# Substitutions in a minibinder against a YtkA-like protein

The target is a YtkA-like domain-containing protein from Campylobacterales.

Target sequence: MKTLAKLLFVALLGAGTLHAAAFEKVANSNATHVTLTAEKPLTTGSNTIMLVIGDEKLSDAQVSIKVFMPAMPGMAHMEEMSEAKNLGGGKYETEVNFSMPGTWQMQILITPKEGKAIRVKTSFNI

Starting binder sequence: DEDALFSEAELRFYFAEFRRRSNFLIRAVREGKERGEPNPHAERAARLFLESQVVLYRQFARRGDREGVEILEEYRRRFREVLQ

Co-folded model of the target and the binder:
């Protein structure tokens, strides 16, 4: 259930960029909220994903993305990694590849210039 | 223990998932080659699948399930073919 996250998402984004996103999801870790959007539904292959982090302390951070499918017997662990480009103002952009359909997990590692790195996790079906 | 036998339900689930994902990867690699637009992500995943299927092979072999073994051997041949 992500009801609290949705309320915080609306409050944190203000009049932001809710312009016609085909994909949108909020991922949370404690007080940290990351809004993920894309202009197209996520599919196998390469996807451009925008990340918006509302916390001012995280507006100029190094953001790394790892997506993976957990290993199953006879089926290797699938993992893709990327760095997000810092667009300023707490906005980041990355290219993420999903090599096959299924449930993928995502780890977003946010490393501010000062303070501890923050790990935010989410998942989606491709 | 990696040598432990799966339950029948577990094996059916893993094998169905293996077949679905393998069919997708083989098609993706083949289509990329046929179009002259290689798909390196699909190729990397296919190579990992080719190397990882030994677990399912052992499960079928230990049960004497010749049909399962033959299906896996066919997938190995198909993966090798599209990855050349």
């Amino acid at each position: 259930m992500k009801t609290l996250a949705k309320l915080l998402f609306v409050a944190l984004l203000g009049a932001g960029t809710l312009h016609a996103a085909a994909f949108e999801k909020v991922a949370n870790s404690n007080a940290t909220h990351v809004t993920l959007t894309a202009e197209k539904p996520l599919t196998t292959g390469s996807n451009t994903i925008m990340l918006v982090i509302g916390d001012e302390k995280l507006s100029d951070a190094q953001v790394s993305i790892k997506v993976f499918m957990p290993a199953m017997p006879g089926m290797a662990h699938m993992e893709e990694m990327s760095e997000a480009k810092n667009l300023g103002g707490g906005k980041y952009e990355t290219e993420v590849n999903f090599s096959m359909p299924g449930t993928w997990q995502m780890q977003i590692l946010i490393t501010p210039k000062e303070g501890k790195a923050i790990r935010v996790k989410t998942s989606f079906n491709i | 223990d990696e040598d432990a036998l799966f339950s029948e339900a577990e094996l059916r689930f893993y094998f169905a998932e293996f077949r679905r994902r393998s069919n997708f990867l083989i098609r993706a690699v083949r289509e990329g080659k046929e179009r002259g637009e290689p798909n390196p992500h699909a190729e990397r995943a296919a190579r990992l699948f080719l190397e990882s299927q030994v677990v399912l092979y052992r499960q079928f072999a230990r049960r004497g399930d010749r049909e399962g073994v033959e299906i896996l051997e066919e997938y190995r041949r198909r993966f090798r073919e599209v990855l050349q």

All structures and binding effects here are computed rather than measured, and could be mistaken.

## Design 1: Tyr14Phe

Tyr14Phe probably impairs binding. Both rings pack against the target's Pro73 from the binder's first helix, so only the hydroxyl is removed. Elsewhere, binder His41 loses its hydrogen bond to target Asn97, but the local contacts do not explain the decline. Tyr14 stays.

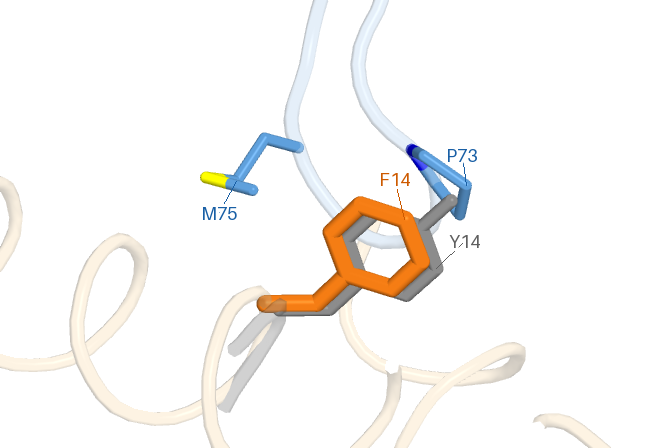
Tyr14Phe beside target Pro73 and Met75, with the old side chain in gray, the new one in orange and target residues in blue. Only one of the repeated predictions is pictured each time, with dashes for its possible hydrogen bonds; the text counts only contacts that most of the models share.

## Design 2: Arg44His

Predicted affinity with Arg44His is essentially unaltered. Arginine on the second helix forms a salt bridge with target Glu80, whereas the shorter, mostly neutral histidine makes no lasting contact. The bridge may add little, or a new contact between binder Leu48 and target Ala76 may compensate. The parent sequence keeps Arg44.

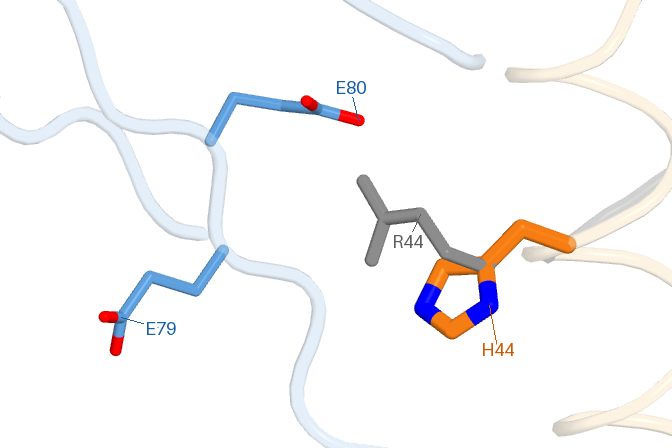
Arg44His beside target Glu79 and Glu80.

## Design 3: Ser52Ala + Gln53Met

Two substitutions are made in the second helix, Ser52Ala + Gln53Met, and the predicted outcome is a steep decline in binding. In the parent sequence, Ser52 packs against target Ala76 and hydrogen-bonds to its backbone, while Gln53 only grazes target Gly74. The variant cannot be placed reliably on the target. Losing the serine hydroxyl is a plausible cause, but the methionine could also be responsible. Both are dropped.

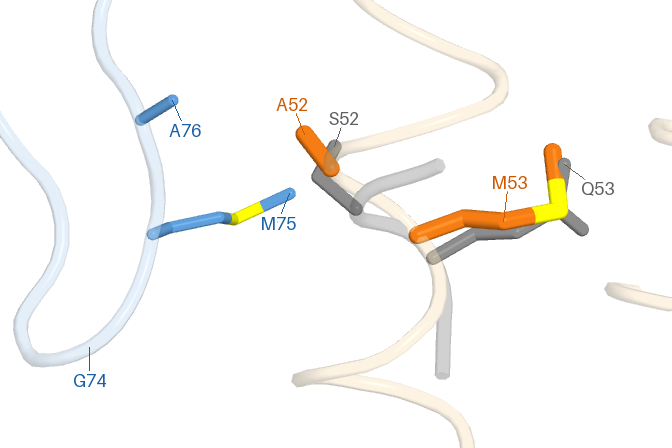
Ser52Ala + Gln53Met beside target Gly74, Met75 and Ala76.

## Design 4: Leu48Ala

Compared with the parent sequence, Leu48Ala is predicted to bind better. Leucine rests against Met78 on a target strand, while alanine only brushes Ala76 and Met78. Binder Ala45 now reaches that methionine, Leu56 meets target Pro73, and His41 switches its hydrogen bond from target Asn97 to Glu80. Binder Glu17 and Phe49 lose contact with target Met72 and Met78, respectively.

The smaller side chain may let the second helix settle more comfortably against the target. This design becomes the parent sequence.

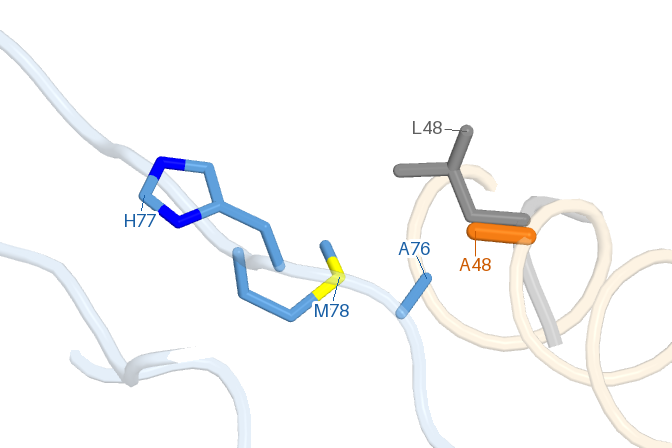
Leu48Ala beside target Ala76, His77 and Met78.

## Design 5: Ala45Met + Ala48Gly

The prediction places Ala45Met + Ala48Gly below the parent sequence. The new methionine adds target Ala76 to the existing Met78 contact, while glycine barely reaches Ala76. Binder Phe49 trades target Met100 for Ala76, and Leu56 leaves target Pro73. Extra bulk could shift the helix, and glycine could destabilize it, but their effects cannot be separated. Both alanines stay.

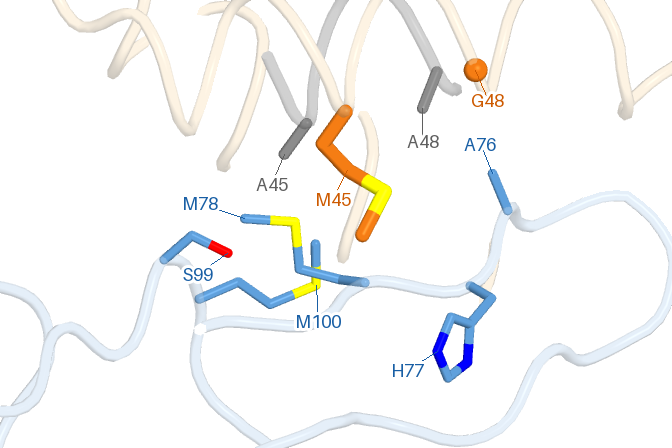
Ala45Met + Ala48Gly beside target Ala76, His77, Met78, Ser99 and Met100.

## Design 6: Phe13Tyr + Leu25Met

Phe13Tyr + Leu25Met probably impairs binding severely. Both first-helix positions keep their target partners, Met72 for residue 13 and Met100 for residue 25. Some packing is gained elsewhere, but binder His41 loses its hydrogen bond to target Glu80, and Ala45 and Phe49 separate from target Met78 and Met100, respectively. These shifts do not readily explain so large a drop or identify the substitution responsible. Neither is kept.

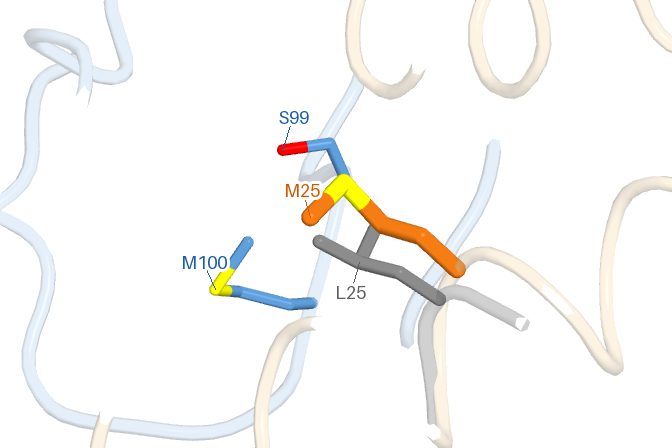
Leu25Met beside target Ser99 and Met100.

## Design 7: Phe49Gln

Expected affinity with Phe49Gln is about the same. The second-helix phenylalanine packs against target Met75 and Met100, while the polar glutamine only skims Gly74, Met75, Ala76 and Met78. Binder Tyr14 and Ser52 pick up target Met75, perhaps compensating, although Ser52 loses a hydrogen bond to the Gly74 backbone. The ring appears dispensable in this setting, but the parent sequence retains it.

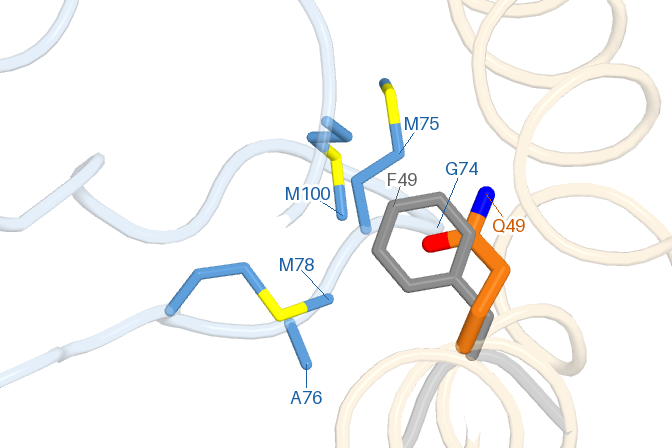
Phe49Gln beside target Gly74, Met75, Ala76, Met78 and Met100.

## Design 8: His41Asn

The binder receives His41Asn in its second helix, and the modelled outcome is a decline in binding. Histidine packs against target Asn97 and hydrogen-bonds to Glu80. Asparagine keeps the packing but directs its hydrogen bond to Asn97. This suggests that the charged glutamate is the more valuable partner, and that the longer histidine reaches it more easily. His41 stays.

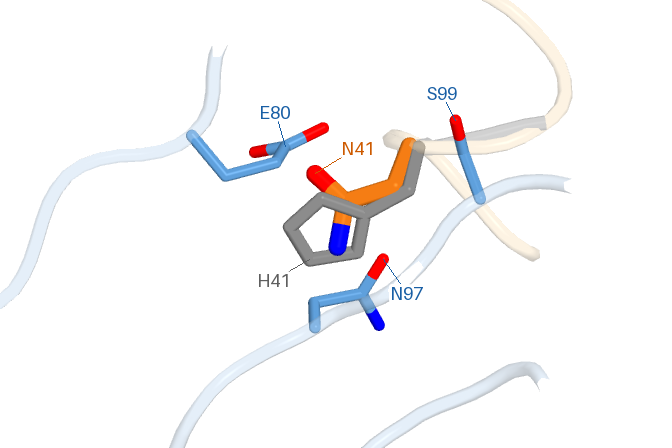
His41Asn beside target Glu80, Asn97 and Ser99.

## Design 9: Phe18Tyr

Against the parent sequence, Phe18Tyr is predicted to be roughly equivalent. The first-helix ring still packs against target Met75 and now also touches Gly74. The hydroxyl finds no hydrogen-bond partner on the target, which may be why it offers no advantage. Phe18 remains.

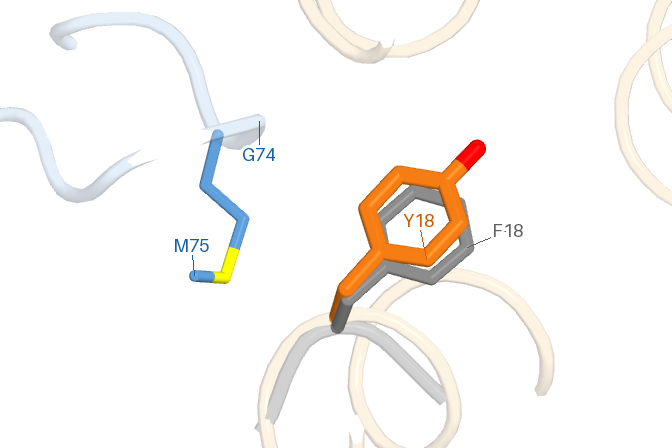
Phe18Tyr beside target Gly74 and Met75.

## Design 10: Gly32Ala + Gln53Ser

Modelling puts Gly32Ala + Gln53Ser above the parent sequence. Residue 32 makes no steady target contact in either form, and serine at 53 grazes target Gly74 as glutamine did. Binder Ser52 gains target Met75, while Ala45 loses target Met78.

Alanine may stabilize the first helix, and serine may leave more room for the target loop. The contacts establish neither explanation, so the credit belongs to the pair. Both enter the parent sequence.

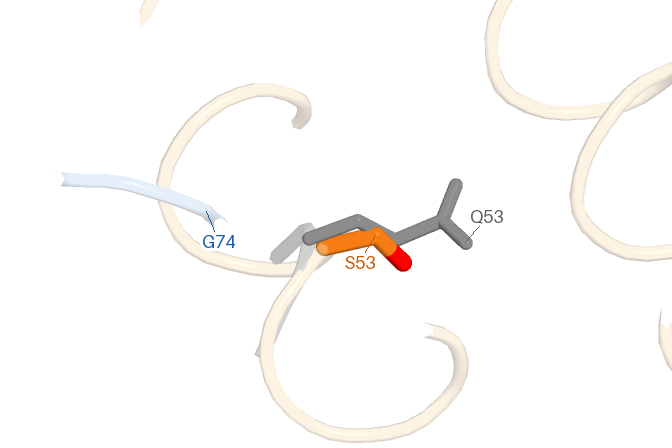
Gln53Ser beside target Gly74.

## Design 11: Tyr14Ile

Tyr14Ile probably weakens binding. In the current parent sequence, tyrosine spans target Met72 and Pro73, whereas isoleucine reaches only Pro73. Binder Ala45 and Phe49 gain packing, while His41, Ser52 and Val55 lose some. Since phenylalanine also fared worse, the position seems to favor tyrosine's full length, hydroxyl included, over hydrophobicity alone. Tyr14 is retained.

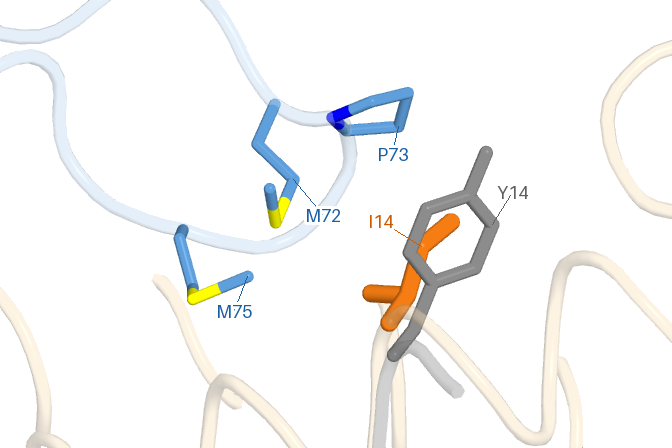
Tyr14Ile beside target Met72, Pro73 and Met75.

## Design 12: Ala48Tyr

Predicted affinity with Ala48Tyr is compromised. Tyrosine packs against target Ala76 and Met78, which alanine only brushes, yet the added contact does not pay. Leucine was also less favorable than alanine here, suggesting that bulk hinders the fit of the helix. Ala48 stays.

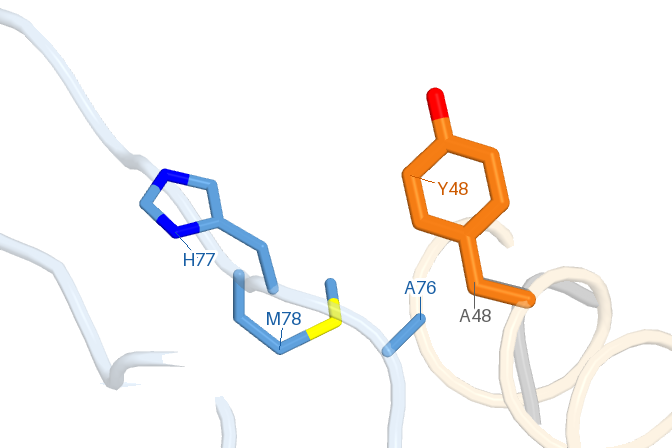
Ala48Tyr beside target Ala76, His77 and Met78.

## Design 13: Phe6Gln

Phe6Gln is introduced in the binder's N-terminal loop, and the predicted outcome is little change in binding. Phenylalanine packs against target Pro73, while glutamine has no persistent partner. Binder Leu5 takes over the proline contact and Tyr14 gains target Met75, so neighboring residues may cover the loss. The parent sequence keeps Phe6.

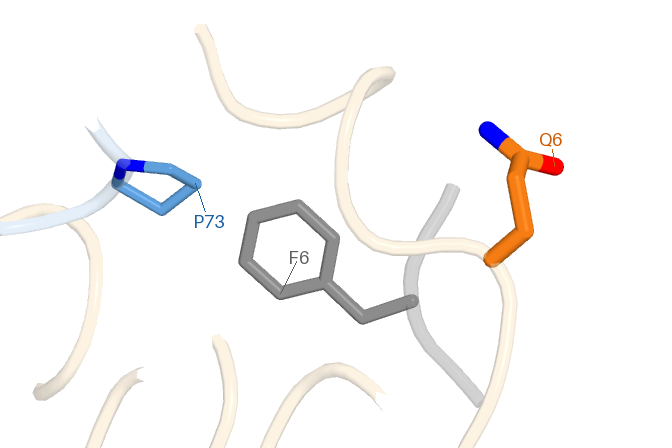
Phe6Gln beside target Pro73.

## Design 14: Phe18Tyr

Relative to the parent sequence, which now carries Ala32 and Ser53, Phe18Tyr is predicted to be worse. Either ring packs against target Met75, and this time tyrosine adds no Gly74 contact. Binder Arg21 and Phe49 gain packing, but His41 loses both its hydrogen bond and its packing with target Glu80, and Ser52 stops packing against target Gly74. These losses may explain why a previously tolerated substitution now carries a cost. Phe18 stays.

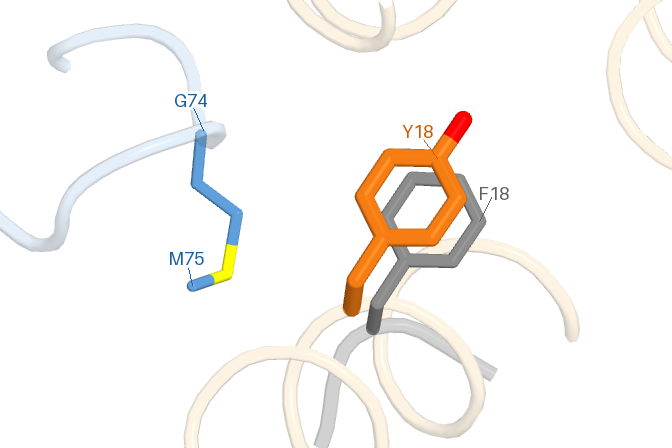
Phe18Tyr beside target Gly74 and Met75.

## Design 15: Phe49Tyr

The prediction ranks Phe49Tyr above the parent sequence. Tyrosine keeps the contacts with target Met75 and Met100 and extends them to Ala76 and Met78. Binder Tyr14 also gains target Met75, and Ala45 regains Met78.

Flexible methionine side chains pack well around aromatic rings, and tyrosine probably fills this site more completely. Glutamine's earlier tolerance suggests that the site also accepts a polar group, though the hydroxyl shows no hydrogen bond to the target. Tyr49 joins the parent sequence.

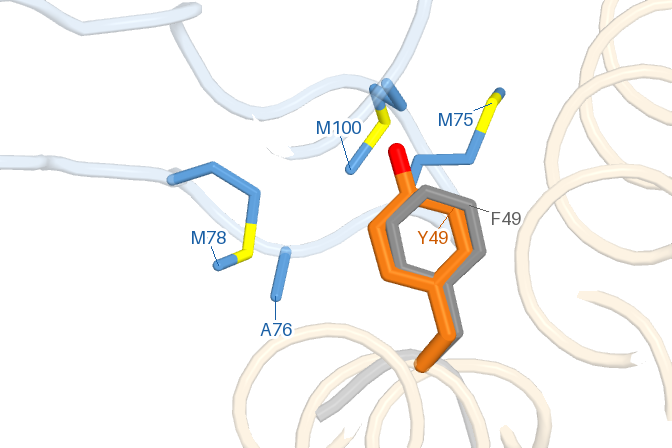
Phe49Tyr beside target Met75, Ala76, Met78 and Met100.

## Design 16: Arg44Lys

Arg44Lys probably makes no real difference to binding. Lysine preserves the salt bridge with target Glu80, adds packing against Met78 and hydrogen-bonds to the Glu79 backbone. As with histidine, different contacts give a similar result, suggesting a tolerant position. Arg44 remains.

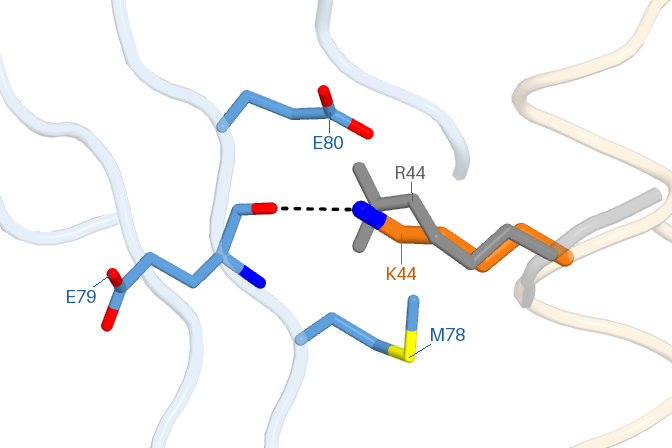
Arg44Lys beside target Met78, Glu79 and Glu80.

## The resulting binder

The best sequence is design 15, which carries Gly32Ala + Leu48Ala + Phe49Tyr + Gln53Ser. It is predicted to bind far better than the starting binder, and its interface is modelled with confidence.

Final binder sequence: DEDALFSEAELRFYFAEFRRRSNFLIRAVREAKERGEPNPHAERAARAYLESSVVLYRQFARRGDREGVEILEEYRRRFREVLQ

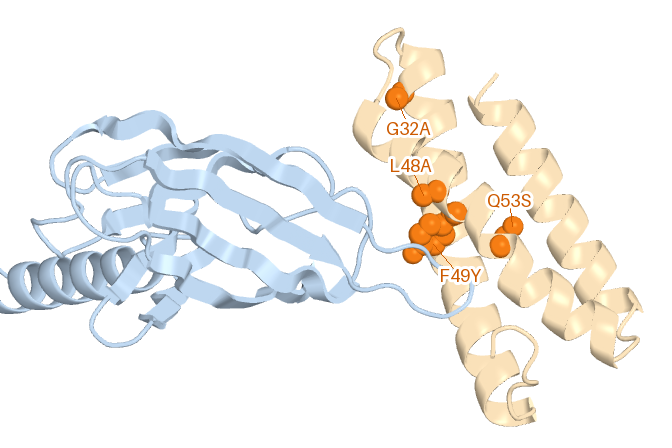
The final complex, with the target in pale blue, the binder in pale orange and the side chains that differ from the start as orange spheres.

## What this target wants from a binder

The predictions favor aromatic packing around the target's Met72 to Ala76 loop and nearby Met78 and Met100. On the binder, that means tyrosine at 14 against Pro73 and Met75, phenylalanine at 18 against Met75, and tyrosine at 49 among the methionines. Binder Arg21, Phe24 and Leu25 also cover target Met100, and Val55 and Leu56 meet Pro73, although none was varied alone.

The favored polar contacts are binder His41 with target Glu80 and, less certainly, binder Ser52 with the backbone of target Gly74 and Ala76. Binder positions 6 and 44 appear permissive.

The predictions also favor a second helix with small side chains beside the target: alanine at 48 and, on evidence from paired substitutions only, alanine at 45 and serine at 53, the latter together with Ala32 in the first helix. They argue against bulk at 48, replacing Tyr14 with phenylalanine or isoleucine, shortening His41 to asparagine, and adding a hydroxyl to Phe18. The pairs Ser52Ala + Gln53Met and Phe13Tyr + Leu25Met carry the largest predicted penalties, and Ala45Met + Ala48Gly is also disfavored.